# Substitutions in a minibinder against Pseudomonas 3-dehydroquinate dehydratase

The target, 3-dehydroquinate dehydratase: MPRTLRPLLLAALPLALYAGWSLSSTAQAATQSVQVRDLRIGEGRPKIIVSTSGKTAEQVLEQGRAAAASPAVDLLELRLDLLAFATDADQVAALGRQLVQTLGGKPLLLTFRSRREGGAGELDDAAYAALYGKLLQAGFADLLDVEMRRDERRVKALVVEAHKTGAKVILSSHDFQGTPTNADMLGRLQRQQALGADILKLAVMPRDGGDVARLLQVTWTQHQRSPRPLLIMAMGGVGAVSRLAGETFGSALTFGSQGQASAPGQIEADVLHQTLEALHRTRQPSS

The 91-residue starting binder: MTRASLIAAKAKLERAARGPRKEFEFMRSLQQWLQREDEKAKTQPVSANSKETAPKLYRAMQLFAANAGESPAIMKQILEILQEGIEKSDD

Predicted starting complex, target first:
Amino acid sequence: MPRTLRPLLLAALPLALYAGWSLSSTAQAATQSVQVRDLRIGEGRPKIIVSTSGKTAEQVLEQGRAAAASPAVDLLELRLDLLAFATDADQVAALGRQLVQTLGGKPLLLTFRSRREGGAGELDDAAYAALYGKLLQAGFADLLDVEMRRDERRVKALVVEAHKTGAKVILSSHDFQGTPTNADMLGRLQRQQALGADILKLAVMPRDGGDVARLLQVTWTQHQRSPRPLLIMAMGGVGAVSRLAGETFGSALTFGSQGQASAPGQIEADVLHQTLEALHRTRQPSS
Amino acid sequence: MTRASLIAAKAKLERAARGPRKEFEFMRSLQQWLQREDEKAKTQPVSANSKETAPKLYRAMQLFAANAGESPAIMKQILEILQEGIEKSDD
Repeated sequence: MPRTLRPLLLAALPLALYAGWSLSSTAQAATQSVQVRDLRIGEGRPKIIVSTSGKTAEQVLEQGRAAAASPAVDLLELRLDLLAFATDADQVAALGRQLVQTLGGKPLLLTFRSRREGGAGELDDAAYAALYGKLLQAGFADLLDVEMRRDERRVKALVVEAHKTGAKVILSSHDFQGTPTNADMLGRLQRQQALGADILKLAVMPRDGGDVARLLQVTWTQHQRSPRPLLIMAMGGVGAVSRLAGETFGSALTFGSQGQASAPGQIEADVLHQTLEALHRTRQPSS
Repeated sequence: MTRASLIAAKAKLERAARGPRKEFEFMRSLQQWLQREDEKAKTQPVSANSKETAPKLYRAMQLFAANAGESPAIMKQILEILQEGIEKSDD
């Protein structure tokens, strides 16, 4: 009994899947690097960010000197929300100018992390925007982390203001409640891009390796559909592999720690750098 | 943060730290409790002890988020901060 309709349906299904793959793989543009000073974010191995933890200008400047001296640290994040004088824009700007000099050409990222997003900051959206506006006008910042869940009109205005001052914008979302659906995670990243972010950031709390695998899939999917550099990770020890895997899955940045002698299971910046370099070398032709 | 709230939070977090998926359960529970405490603080007086305890917990939570390999030590630190708050509380 000839089944001409069955062969036609079977051929159509494989062709549609194959055509979808071919169109998808040829349509996506390469990652477009973001240049900040001499740093090219989105080219080569993932760039390593280290964050300040200091409360005082002296503590933060000591951390800045350590970051400047380390070949493993590409970029310093100043955590404004941890400063004893967090809302005093003049003192913050004075510290920021000193950090820029101390860093000797390494970029400076400003971040006021709210309690909602896993930090210590307690500013409403108006005060948050006002603080960032004053700091942008002071002219020392290379990058700014803006929390996407703040008032949308203020977020858009901050992105415009940052760009007018020459600063790049990371739009960020943190989820300590879990790992959202893949559609929700991709939707947050799409929204960050639509708001004008130069770099898209997502951090989630995984229950297990399955959640980490979903986060890595989201990273890859976003990398394939958009040229914007990514900073995407799963938090906790279960999520540690996501901080190492960026070159493979398309995350252009990663966070390391800087401090005392390393311990087992800790991703200290020197260890992170050595690991990322080793992975990068396996992708390069032999010389 | 009342004495009763600190005691209840510490007990819940201690159970989470002993269970499966402890990093997830501990951090989810901690953040939910802290968010509820922040909402209460908008409409209720807070003690000097509460003004000291909350910032320490948020700093420890940030360390947990940043330091993938130090979860057991940071969870212990958080529990110690809560116990300190309980011992300093009069309500």

The site is mostly loops. Binder helices 2 and 3 share a hydrophobic patch at target F176 and M205, with helix 2 also reaching target Q177 and R207, and helix 3 reaching L82. All structures and binding outcomes here are computed, not measured.

## Round 1: P55→F and R59→Q

My read of the prediction is a gain in affinity over the start. Binder P55 only grazes target R115, whereas phenylalanine rests against target K55, L82 and A120. Binder Q59 still touches target L82 but gives up arginine's hydrogen bonds to the target backbone. Added nonpolar contact may explain the gain, though neither substitution is tested alone. The pair becomes the incumbent.

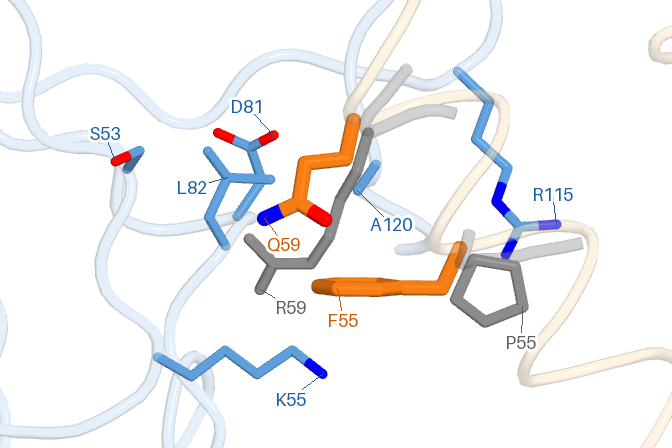
P55→F and R59→Q near target K55, L82 and A120, with old side chains gray, new ones orange and target residues blue. Only one of the repeated predictions is pictured each time, with dashes for its possible hydrogen bonds; the text counts only contacts that most of the models share.

## Round 2: A68→P

Compared with the incumbent, predicted affinity is about unchanged. This loop alanine touches target A240, and proline adds G236 and R243 to no evident benefit. Alanine stays.

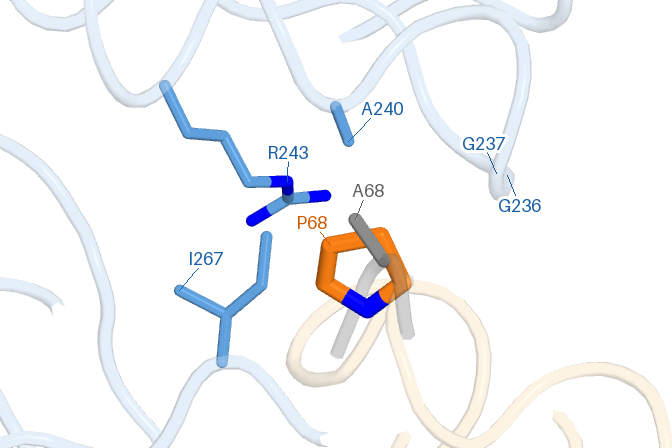
A68→P near target G236, A240 and R243.

## Round 3: M27→I

The model estimates that this greatly diminishes binding. Binder M27 lies against target F176 and M205, while the variant cannot be placed reliably. Shorter, β-branched isoleucine probably lacks methionine's flexible reach.

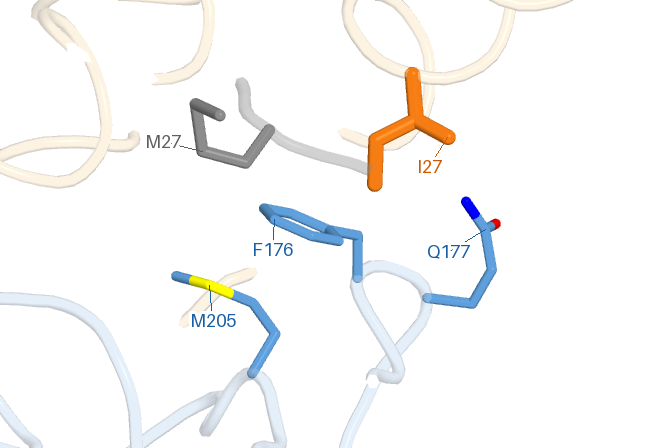
M27→I, laid onto the incumbent's pose, near target F176 and M205.

## Round 4: F24→V

With valine in place, the binder is expected to bind far worse. Binder F24 covers target G178, P206 and R207, and no convincing complex emerges without it. Valine is probably too small to span that surface.

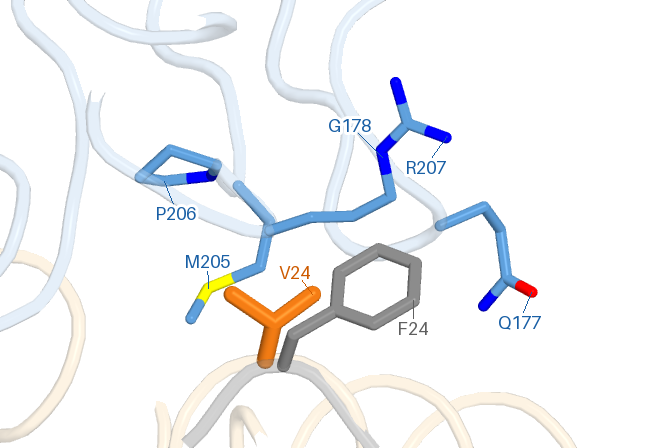
F24→V, laid onto the incumbent's pose, near target G178, P206 and R207.

## Round 5: Q31→F

With this substitution, the binder is predicted to outbind the incumbent. Glutamine touches target F176 and hydrogen-bonds to Q177 and the R116 backbone; phenylalanine lies against all three. Burying a ring here apparently outweighs losing those bonds, along with the packing of binder M27 against target F176 and binder Q32 against target Q177. F31 is carried forward.

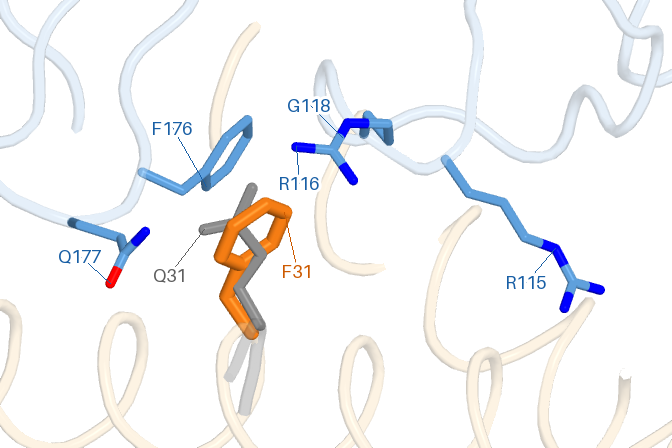
Q31→F near target R116, F176 and Q177.

## Round 6: Q35→R and G69→H

Checked in silico, this looks like a large downgrade. Binder Q35 hydrogen-bonds to the target R115 backbone, and binder G69 skims target G237, G265 and their neighbors. The variant has no dependable placement. Arginine may be repelled by target R115, or histidine may crowd the loop; the pair leaves this unresolved.

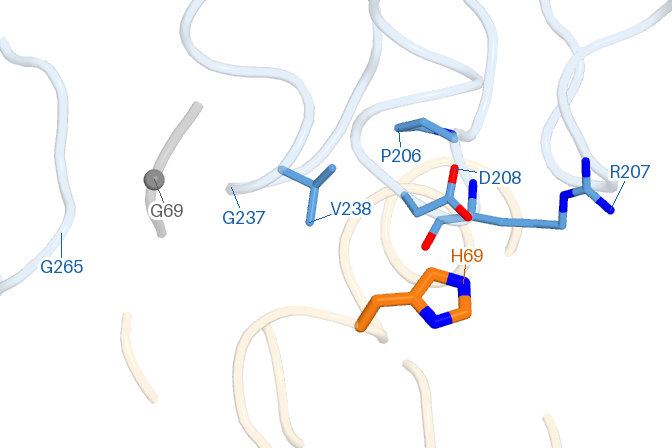
G69→H, laid onto the incumbent's pose, near target G237, V238 and G265.

## Round 7: F24→I and A66→V

I read this prediction as no real difference. Binder I24 loses target G178 but retains M205, P206 and R207. At binder position 66, marginal contacts become packing against target F255 and a backbone hydrogen bond to R243. Both changes could be neutral, or they could cancel. Neither is kept.

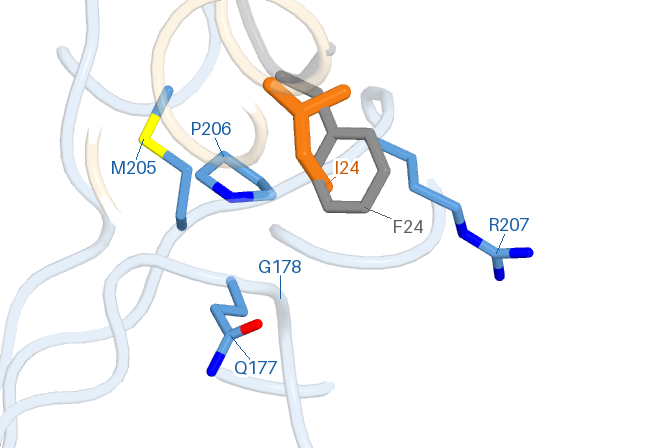
F24→I near target M205, P206 and R207.

## Round 8: E70→Q

Relative to the incumbent, the variant loses predicted affinity. Binder E70 hydrogen-bonds to target Q266 and, backbone to backbone, G265. Glutamine only brushes target G237 and P264, and binder M61 loses contact with target F176. The charge may help position this loop, so glutamate stays.

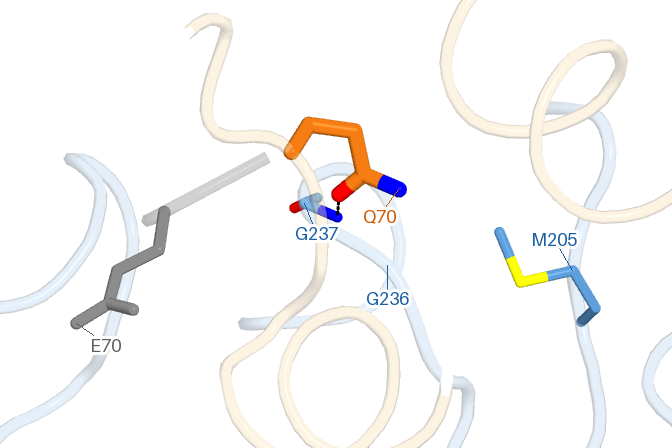
E70→Q near target G236 and G237, with the old binder laid onto the new pose.

## Round 9: E23→D and F24→V

The model estimates sharply diminished binding. Binder E23 hydrogen-bonds to the backbone of target G237 and V238, at the start of a helix, a natural home for a carboxylate. Neither shortened side chain holds a steady contact, the pose shifts, and binder R21 loses its salt bridge to target D208. Since F24→V alone is already damaging, aspartate's share is unknown.

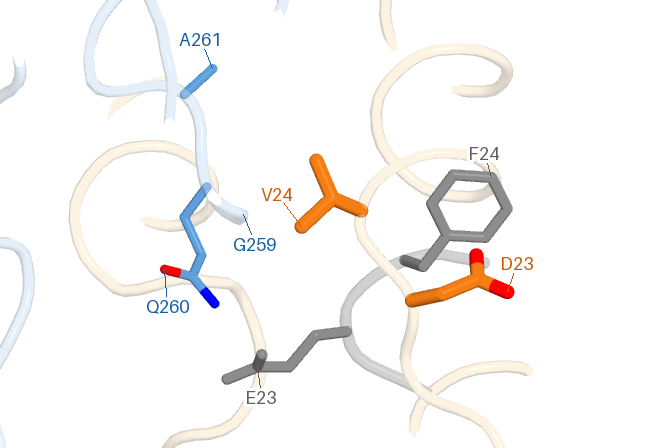
E23→D and F24→V with target G259, Q260 and A261, the old binder laid onto the new pose.

## Round 10: F64→I and A68→T

With these in place, expected binding is far worse. Binder F64 sits against target M205, M235 and G236, and binder A68 against target R243 and I267. The variant finds no credible binding mode. I suspect the lost ring, but threonine may contribute.

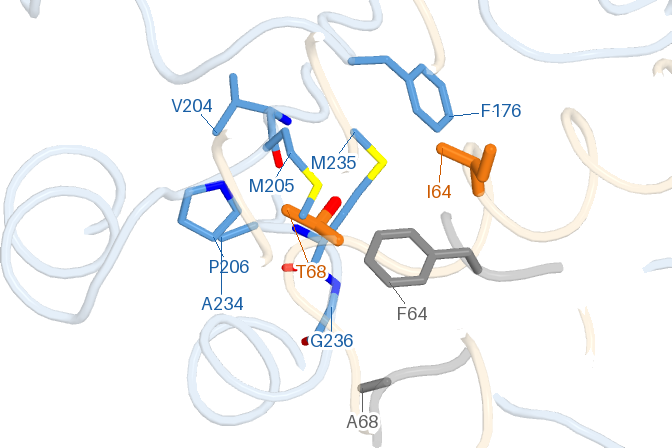
F64→I and A68→T, laid onto the incumbent's pose, near target M205, M235 and G236.

## Round 11: R21→Y and D38→T

Carrying these, the binder is predicted to track the incumbent closely. Tyrosine touches target R207 and D208, shedding both arginine's like-charge approach to the former and its salt bridge to the latter. Threonine forfeits the salt bridge to target R115. Both bridges seem dispensable in this combination, but the incumbent stands.

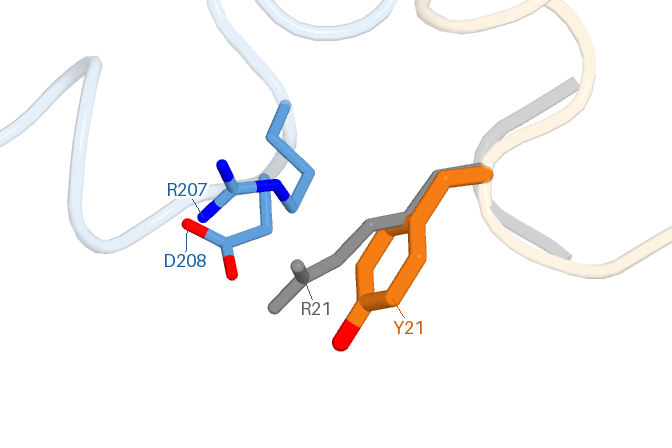
R21→Y near target R207 and D208.

## Round 12: R21→Y and R28→K

In silico, this pair looks like a severe downgrade. Binder R28 leans on target Q177, and the variant cannot be positioned with confidence. Because Y21 is tolerated in round 11, suspicion falls on lysine, which lacks arginine's broad, flat guanidinium, though it is not tested alone.

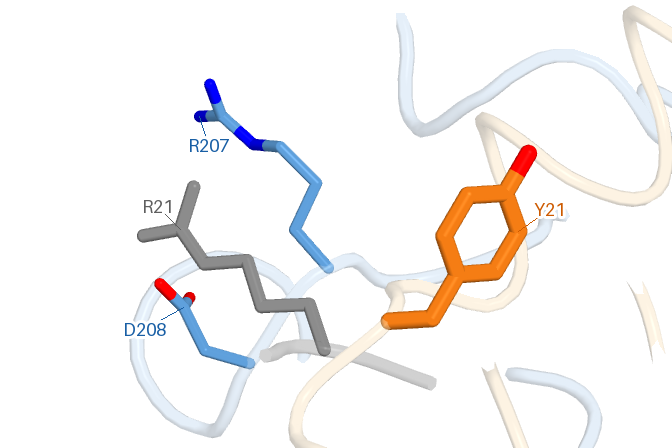
R21→Y, laid onto the incumbent's pose, near target R207 and D208.

## Round 13: A68→P alongside F31

My read is again no real difference in predicted affinity. Binder A68 now touches target R243 and I267, with a backbone hydrogen bond to I267. Proline lacks that bond but adds contact with target A240, apparently an even trade. Alanine stays.

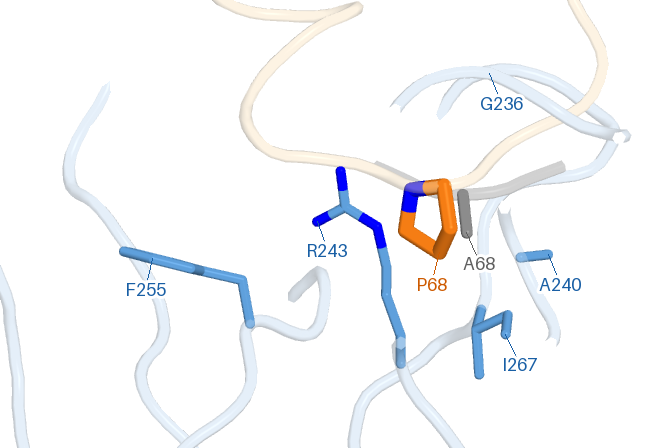
A68→P near target A240, R243 and I267.

## Round 14: F55→W and Q59→W

Against the incumbent, this binder shows a computed gain in affinity. Binder position 55 keeps target L82 and exchanges A120 for K55. Position 59 also keeps target L82, while losing a hydrogen bond to the target S53 backbone. Larger rings may bury the leucine better, although the contacts alone do not explain the gain. Both are carried forward.

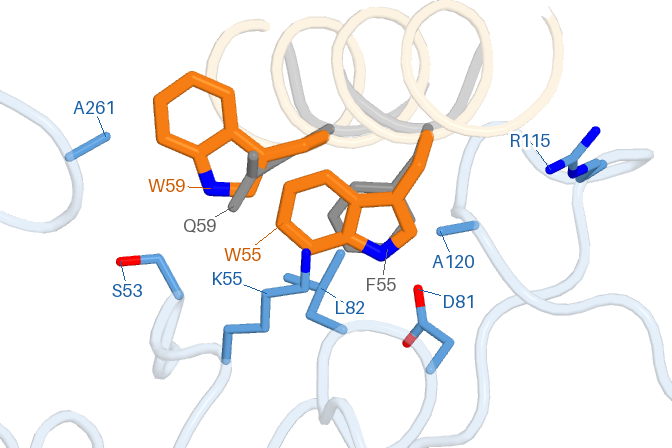
F55→W and Q59→W near target S53, K55, L82 and A120.

## Round 15: A54→Q and F64→I

The model estimates much weaker binding. Binder A54 scarcely reaches target R115, whereas binder F64 rests on target M205 and G236. No trustworthy complex results. Both variants containing I64 fare badly, which implicates the missing ring without isolating it.

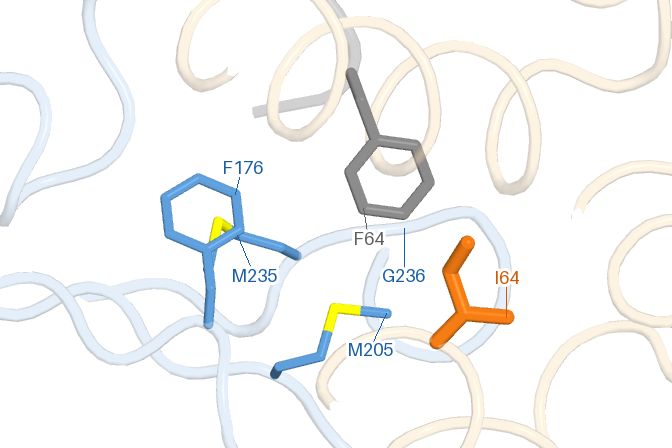
F64→I, laid onto the incumbent's pose, near target M205 and G236.

## Round 16: R28→S and M61→Y

With this pair, the binder is expected to bind far worse. Binder R28 lies against target Q177 and hydrogen-bonds to its backbone. Serine hardly reaches it, and binder Q32 also loses its bond to Q177. Tyrosine preserves methionine's contact with target F176, so losing arginine seems the likelier cause, though tyrosine's bulk could matter.

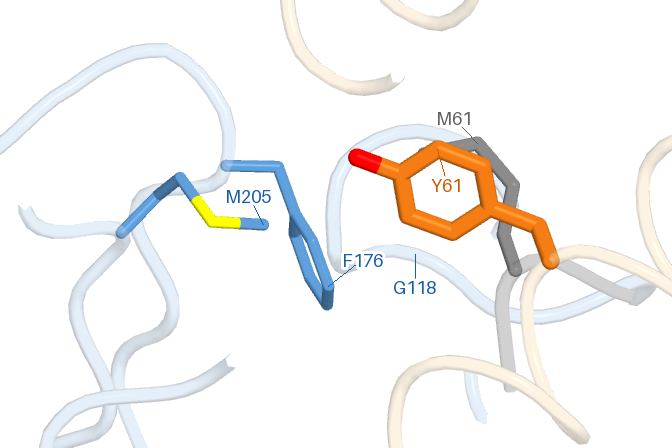
M61→Y near target G118, F176 and M205.

## The resulting design and what the target wants

The best design is that of round 14, carrying Q31→F, P55→W and R59→W, and it is predicted to bind far better than the start.

Its sequence: MTRASLIAAKAKLERAARGPRKEFEFMRSLFQWLQREDEKAKTQPVSANSKETAWKLYWAMQLFAANAGESPAIMKQILEILQEGIEKSDD

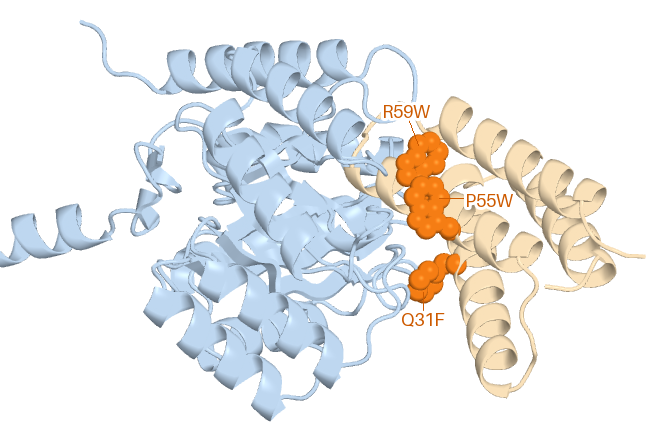
The final complex, target pale blue and binder pale orange, with binder F31, W55 and W59 as orange spheres.

The predictions favor aromatic residues at binder position 31, against target R116, F176 and Q177, and at positions 55 and 59, tested only together, around target L82. They also favor keeping binder F24, M27 and F64 around target M205. Avoid shorter, β-branched replacements there; only I24, accompanied by V66, is tolerated.

Among polar residues, the predictions favor glutamate at binder position 70 and, on evidence from paired substitutions, arginine at 28 facing target Q177. Binder E23 looks worth keeping for its bonds to the target backbone, and Q35→R with G69→H is best avoided. The salt bridges from binder positions 21 and 38 appear negotiable, and proline at 68 brings no predicted benefit.